# Fitting a minibinder around a phenylalanine and its greasy neighbors

A phenylalanine juts from a helix of the target, a ubiquitin-like domain-containing protein from Eumetazoa, offering its flat ring to a partner. Beside it runs a strip of leucine, valine, isoleucine and methionine side chains, bordered by acidic residues and a loop with accessible backbone. Our starting point for covering this surface is a helical minibinder of 65 residues.

The target sequence: MADEDAEDSTEFEGLSHSEAMSIFRKELSKVMQDPLLVGLPSEPTVEEITAQLALEHGLAIMVNVRQQDKMATILPVVVVQDATVLDLKKAIQRHITLKQTREGGATYISWKYVWRTFWLMFEGQKLSDDHKSLKEYGISSRDEVTFAKRLKRK

The starting binder: MSFKERLRELLSNPGYRVSDLMALFREEFEEIKRSGDRSEAIELLAIMYIFFKSGDIRDVIEIFR

Here is the predicted structure of the unmutated complex.
């Protein structure tokens, strides 16, 4: 049956699974520390690892997204080769949310408000069609995309 | 036999042991360090992370497709 679910106690109970995970985590840490894996965060998500793999295989591009904050922070956002503007918007959202979580931020972000308020811009072009690919706008890997505020009407 | 084939074979055995799996990962990583292939290192890391989260061969197969 589920022999791998059999729990061995060490000292006080159930540590067979816990002990195995500790050993696995130790081996994983050794791999993560190797110079071949430089540039990954210390606690990467599965999504981040998958994105890096896609970049290594040429199945993704990295778009540098400049934020509208005082520091003009550049977010290296990864999307598939055939990404649309909508895909990029979703990737930006995931990237910023994860960054805030890691930095201890609790700021609520209404992405509906963000996308109604701002255009994404590339070389003076508004990325106005969510269904067009980034390639159709001439965006390649490592190109920079910025935010520009839309003109509001009452 | 390639690492991916060895992994698939091991995980298809209903009686596989975690220690066998760890040995396979360690052996592959030592080989990757000798070759210096970053892409292979990232692939191994991805496999280890998926296994760590699920322990299910189907999730590992999804990485390879």

Every structure and binding effect described here is predicted by computation, not measured.

The phenylalanine is target F24, and the binder surrounds it with M22 and F25 from its second helix and M48, F51 and F52 from its third. That third helix also lies along target L28, L37, I49 and L53. Each mutant is made from the best design so far and compared with it, and mutations always refer to binder positions.

## The third helix and the hydrophobic strip

What does Y16W+E43V do, changing a loop and the third helix together? Predicted binding is reduced. Neither tyrosine nor tryptophan at binder position 16 keeps a consistent hold on the target. Binder E43 rests against target L53 and hydrogen bonds to H57, whereas valine only grazes L53 and cannot make that bond. The lost bond is a plausible cause, but the two mutations are not separated here.

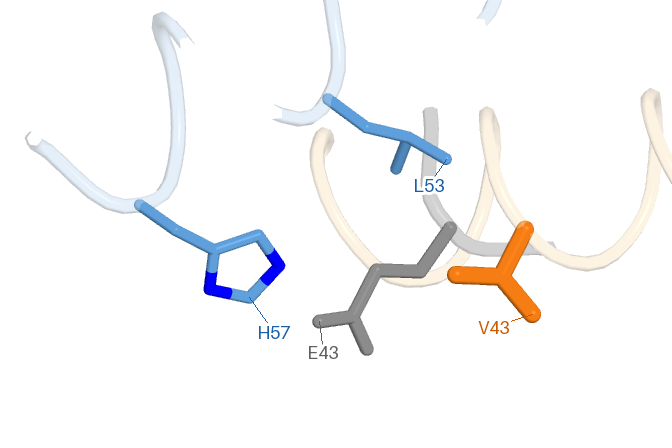
E43V beside target L53 and H57, with the old side chain in gray, the new one in orange and target residues in blue. Each close-up shows one of several predicted models, with close polar atoms joined by dashes; the text goes by what most predictions agree on, which may be fewer bonds.

How does the third helix take I50Q? The mutation is predicted to be tolerated, with no gain, so it is not kept. Isoleucine sits against target V46, while the polar glutamine hardly reaches it, and binder I42 also loses touch with target Q52. This suggests that the hydrophobic contact at position 50 contributes little.

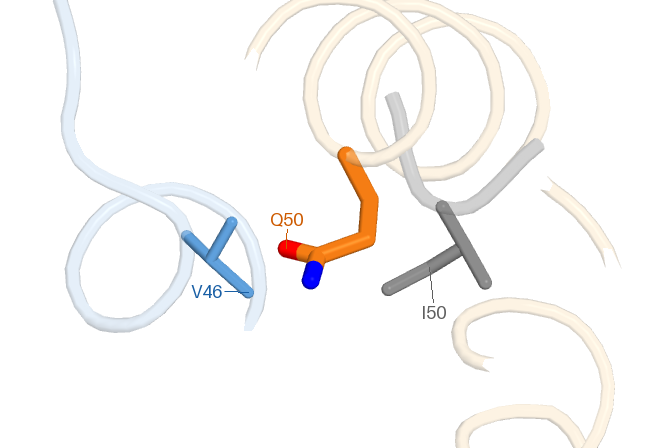
I50Q next to target V46.

What happens when L45K puts a charge in the middle of that helix? Predicted binding is about unchanged, and leucine stays. Leucine nestles among target L28, M32, L37 and I49. Lysine instead lies along M32 and L40 and hydrogen bonds to the backbone of target L37, L40 and P41.

The binder also shifts, bringing its Y16 to target H17 and its V18 to M21 and F24, while its R38 loses backbone bonds and its A41 leaves target L36. Gains and losses appear to cancel.

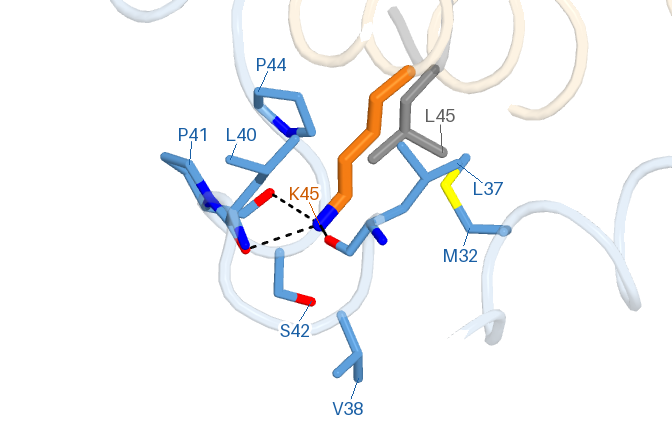
L45K near target M32, L37, L40 and P41, with the old binder laid onto the new pose.

## The target loop and the F24 patch

What comes of pairing F29Y+R38I? Predicted affinity decreases sharply, and the mutant cannot be placed reliably on the target. In the starting design, F29 on the second helix touches target V31 and D34. R38, early in the third, hydrogen bonds to the backbone of target loop residues L36 and V38 and forms a salt bridge with E56. Isoleucine can make neither kind of interaction, though the tyrosine may share the blame.

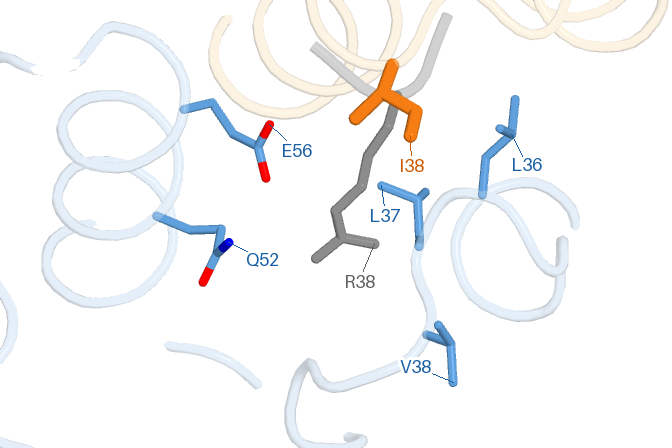
R38I with target L36, V38 and E56, the mutant laid onto the earlier design's pose.

Does the small step in size of A41V matter? Yes, it is predicted to be damaging. Alanine and valine at this third-helix position both touch target L36 and L37, so the contacts do not explain the result. A branched side chain may fit awkwardly against the loop, and valine is generally less comfortable in a helix.

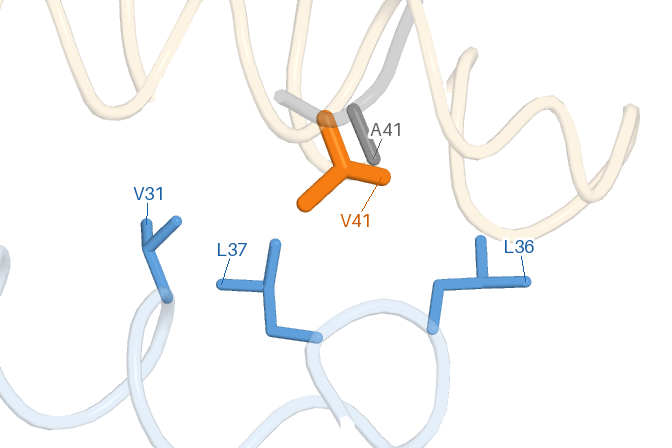
A41V facing target V31, L36 and L37.

How does G36V+M48Y fare? Predicted binding is greatly reduced, with no dependable bound arrangement. Binder G36 lies in a loop and just brushes target L36, while M48 on the third helix fits among target F24, L28 and V31. Valine could strain a turn that suits glycine, or tyrosine could push a hydroxyl into a greasy patch. This mutant cannot distinguish the two.

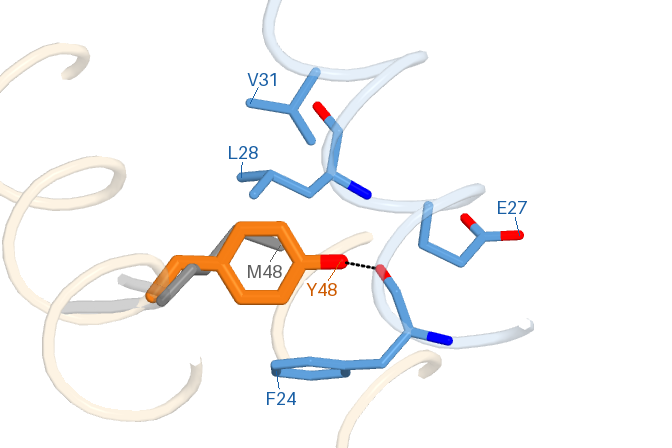
M48Y among target F24, E27, L28 and V31.

What if R38E alone reverses the charge at position 38? The predicted damage is large, and the binder's placement becomes uncertain. Glutamate cannot donate arginine's hydrogen bonds to the target loop, and it would bring a negative charge close to target E56. Repulsion where there was a salt bridge is a reasonable explanation.

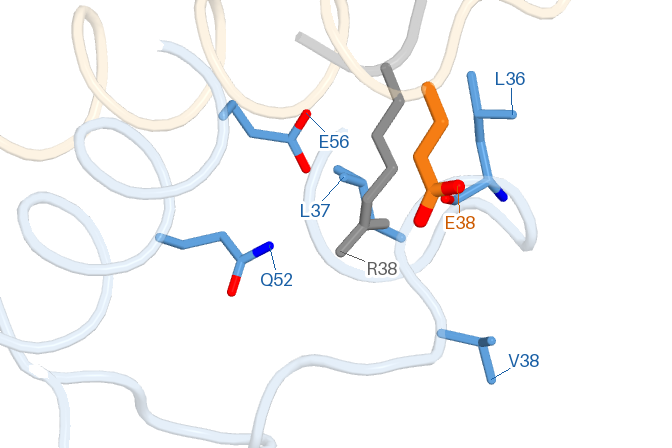
R38E near target L36, V38 and E56.

And M48F, which offers target F24 another ring? Predicted binding stays about level, so methionine remains. Phenylalanine keeps the F24 contact but gives up target L28 and V31. Its neighbors adjust: binder Y49 gains F24 as F25 loses it, V18 and F52 reach target L15 and A20 respectively, and binder A41 and I42 leave target L37. The packing seems redistributed without net benefit.

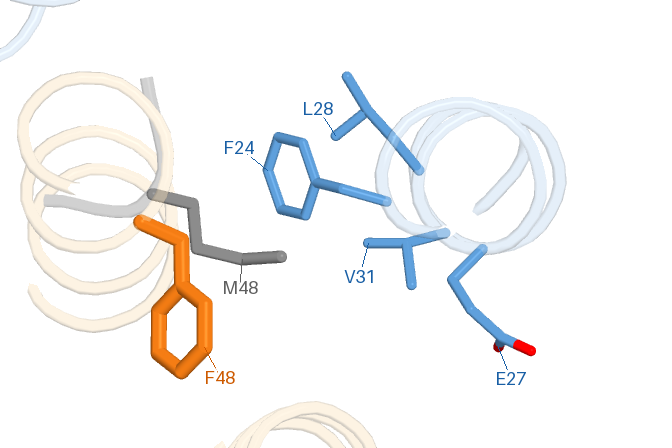
M48F with target F24, E27, L28 and V31.

Where does F29Y+R38H land? Far below the best design so far in predicted affinity, with no trustworthy model of the complex. Histidine is shorter than arginine and usually neutral, so it probably cannot link the target loop to E56 in the same way. F29Y again adds a hydroxyl near target V31 and D34, and its share of the loss is unknown.

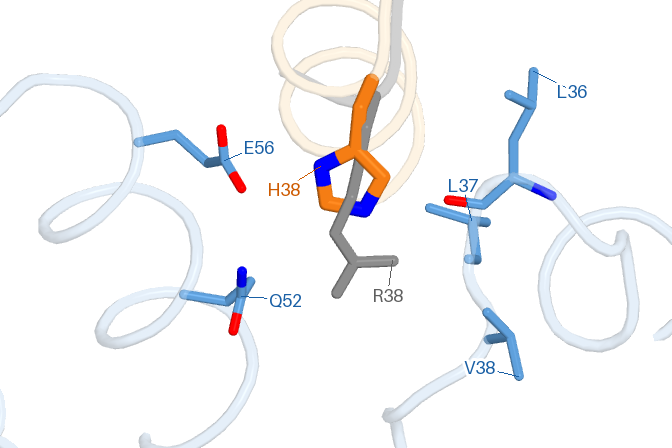
R38H alongside target L36, V38 and E56.

What does F52L change, late in the third helix? Predicted binding is essentially unchanged, and phenylalanine is retained. The ring covers target M21, F24 and R25, while leucine covers F24, R25 and L28. An aliphatic side chain can apparently do this job, trading one hydrophobic neighbor for another.

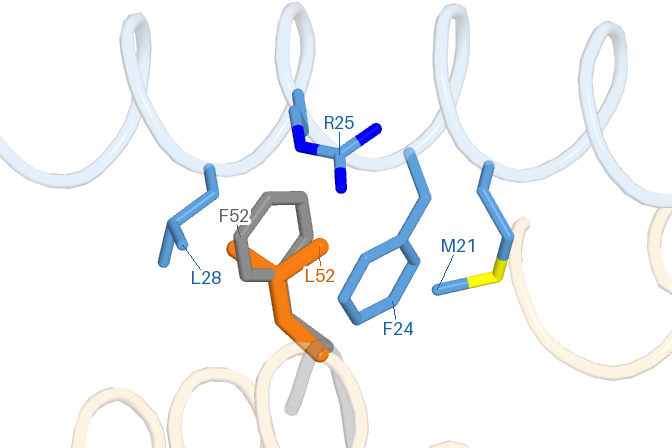
F52L against target M21, F24, R25 and L28, with the old binder laid onto the new pose.

How about F29H+R38M? This pair is predicted to be tolerated, though it is not carried forward. Histidine keeps position 29's contact with target V31 and hydrogen bonds to D34. Methionine touches target E56 without arginine's salt bridge or backbone bonds. Binder L44 and L45 also gain target V31, while I42 loses E56. Arginine is therefore dispensable in this setting, perhaps because the new contacts compensate.

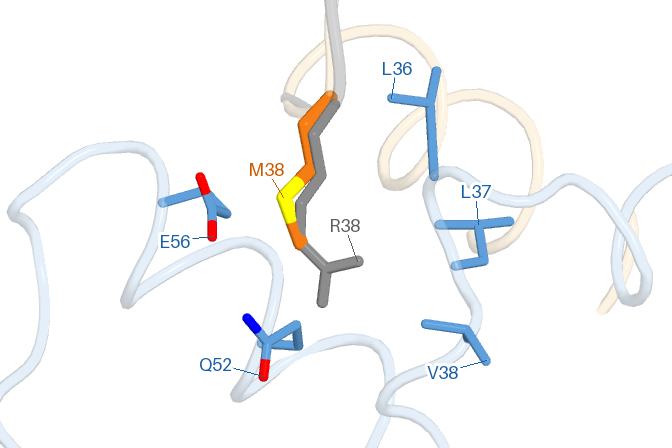
R38M near target L36, V38 and E56.

## The hydrophobic strip and its rim

What follows when L45Y brings a ring to the center of the interface? Predicted affinity holds roughly steady, and the starting design remains the best so far. Tyrosine keeps leucine's contacts with target L28, M32 and L37, loses I49, and adds V31 and P44. Together with the lysine result, this suggests a roomy site that accommodates quite different long side chains.

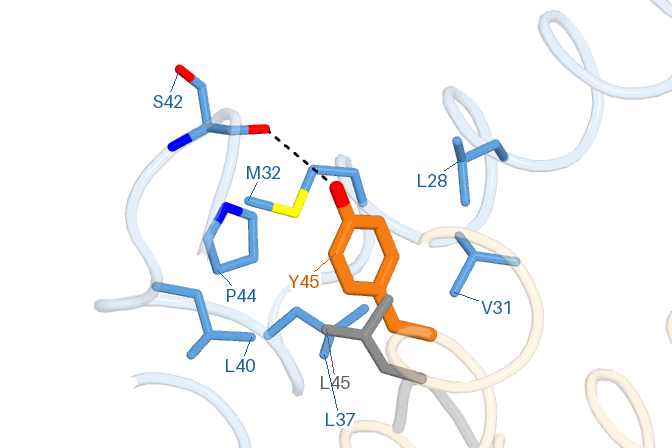
L45Y surrounded by target L28, V31, M32, L37 and P44.

Does moving a methyl branch with I42L make a difference? Predicted binding is improved, and this mutant becomes the best design so far. Both side chains reach from the third helix to target L37, Q52 and L53, but leucine exchanges the acidic E56 for the hydrophobic I49, plausibly a better match for a greasy residue. Binder R38 also gains a hydrogen bond to target Q52, and binder R17 meets target E13.

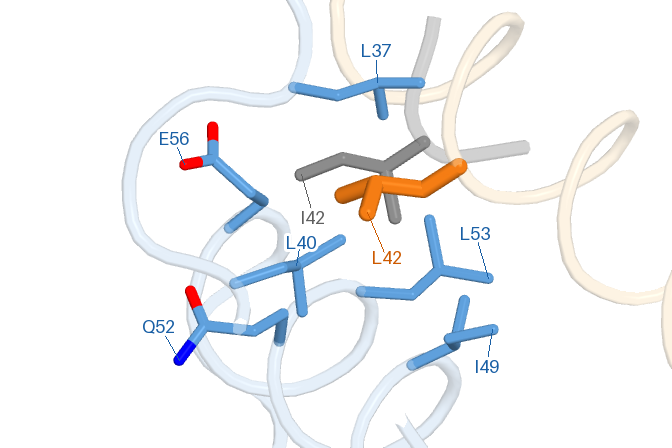
I42L among target L37, I49, Q52, L53 and E56.

With L42 in place, what does the adjacent E43S do? It leaves predicted binding about the same and is not adopted. In this background glutamate leans on target L53 but no longer bonds to H57. Serine makes only glancing contact with L53, so there seems to be little to lose at this edge.

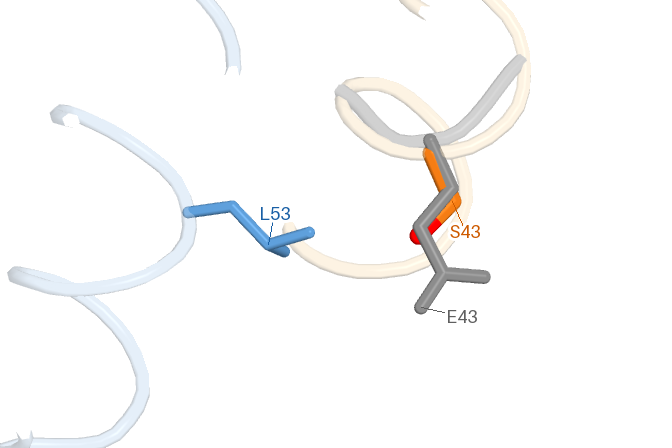
E43S beside target L53.

What about K33L on the second helix? Predicted affinity decreases. Lysine lies against target D34, and leucine touches both D34 and L36. However, binder S19 loses target F12, F29 loses D34, and A41 loses L37. Those losses may outweigh the added contact, and a positive side chain probably suits the neighboring aspartate better, even without a modelled salt bridge.

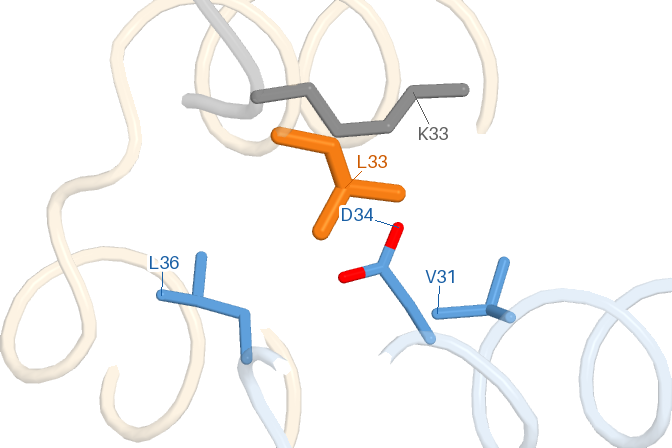
K33L with target V31, D34 and L36.

## Along the helix that carries F24

How does Y49L+G55Q play out, in the third helix and the loop after it? The pair is predicted to be advantageous, and both mutations join I42L in the best design so far. Leucine keeps tyrosine's contacts with target L28, P44 and I49 in a smaller, fully nonpolar form. Glutamine settles against target M21, where glycine only skimmed H17.

Binder L42 and L45 also gain target L40 and V31 respectively, while the recently acquired contacts of R17 and R38 disappear. Snugger packing or longer reach could explain the gain, so neither mutation gets sole credit.

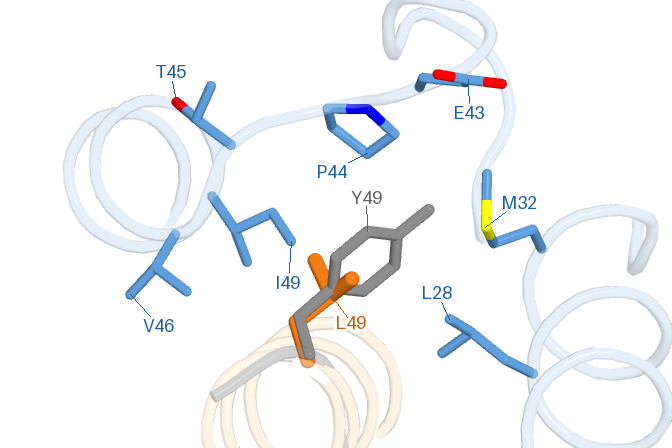
Y49L near target L28, P44, V46 and I49.

What is the effect of two new tyrosines, A41Y+F52Y? Predicted binding is strongly reduced. Binder Y41 still touches target L36 and L37 and adds a hydrogen bond to D34, but binder F29 and K33 both lose D34, and L45 loses target L37. Binder Y52 keeps target M21, F24 and L28 while dropping R25. Crowding at position 41 would agree with the valine result, although the hydroxyl at 52 may also contribute.

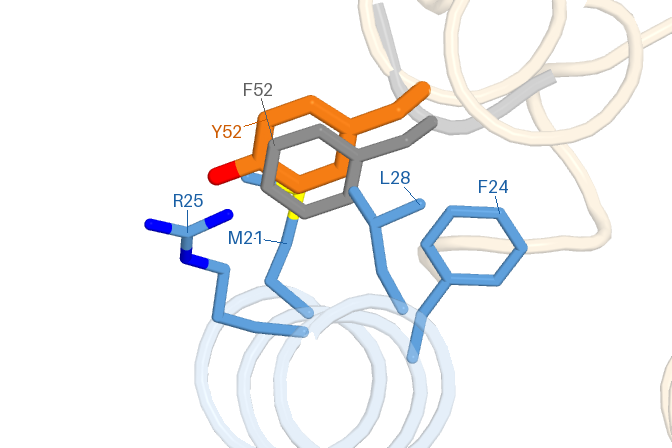
F52Y facing target M21, F24, R25 and L28.

What does M22I bring to the second helix? Predicted affinity increases, and the mutation is carried forward. Methionine touches target F24 and the acidic E27, whereas isoleucine touches F24 and I23. As at position 42, a hydrophobic side chain swaps a charged neighbor for a nonpolar one, which is a likely source of the benefit.

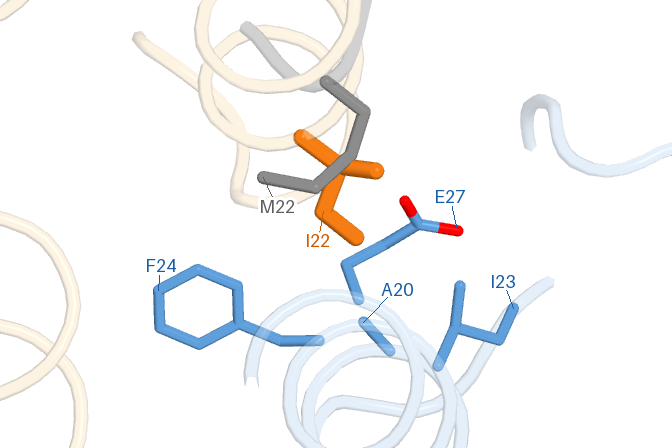
M22I with target A20, I23, F24 and E27.

## Between target L37 and L53

What happens if L42I restores the original residue in this newer background? Predicted binding is reduced, so leucine stays. Isoleucine lets go of target L40 and I49 and returns to E56, and binder R38 no longer rests against target L36. Seeing the same preference in both directions supports the idea that leucine's shape reaches this hydrophobic pocket better.

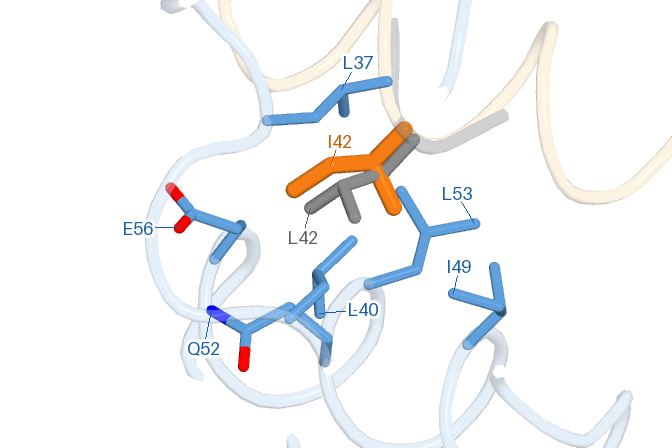
L42I among target L37, L40, I49, Q52, L53 and E56.

## The whole interface

The best design overall carries M22I+I42L+Y49L+G55Q. Its predicted binding is greatly improved over the start, and its interface is modelled with confidence.

Its sequence: MSFKERLRELLSNPGYRVSDLIALFREEFEEIKRSGDRSEALELLAIMLIFFKSQDIRDVIEIFR

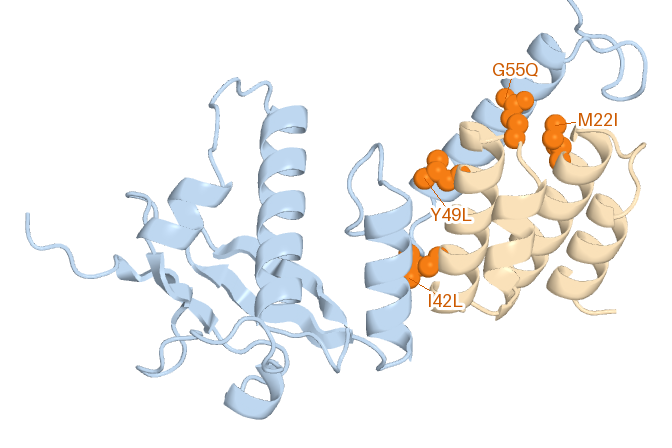
The final complex, with the target in pale blue, the binder in pale orange and the side chains that differ from the start as orange spheres.

What does this target want from a binder? The predictions favor a hydrophobic face with carefully matched shapes. Binder I22, F25, M48, F51 and F52 enclose target F24, with isoleucine preferred to methionine at 22. Binder L42, L45 and L49 follow the strip around target I49, with leucine preferred to isoleucine at 42. Leucine at 49 and glutamine at 55 are favored as a pair. There is latitude elsewhere: in the starting design, lysine or tyrosine at 45, phenylalanine at 48, glutamine at 50 and leucine at 52 are each tolerated.

At the acidic rim, the predictions favor positive side chains. Binder K33 sits by target D34, R38 links the target loop backbone to E56, and in the final model R26 forms salt bridges with target E11 and E27. Methionine at 38 is an acceptable alternative when paired with histidine at 29.

The predictions argue against a negative charge at 38, leucine at 33, and enlarging the alanine at 41, where even valine carries a cost. They also disfavor G36V+M48Y, A41Y+F52Y, and F29Y combined with R38I or R38H, without showing which member of each pair is responsible.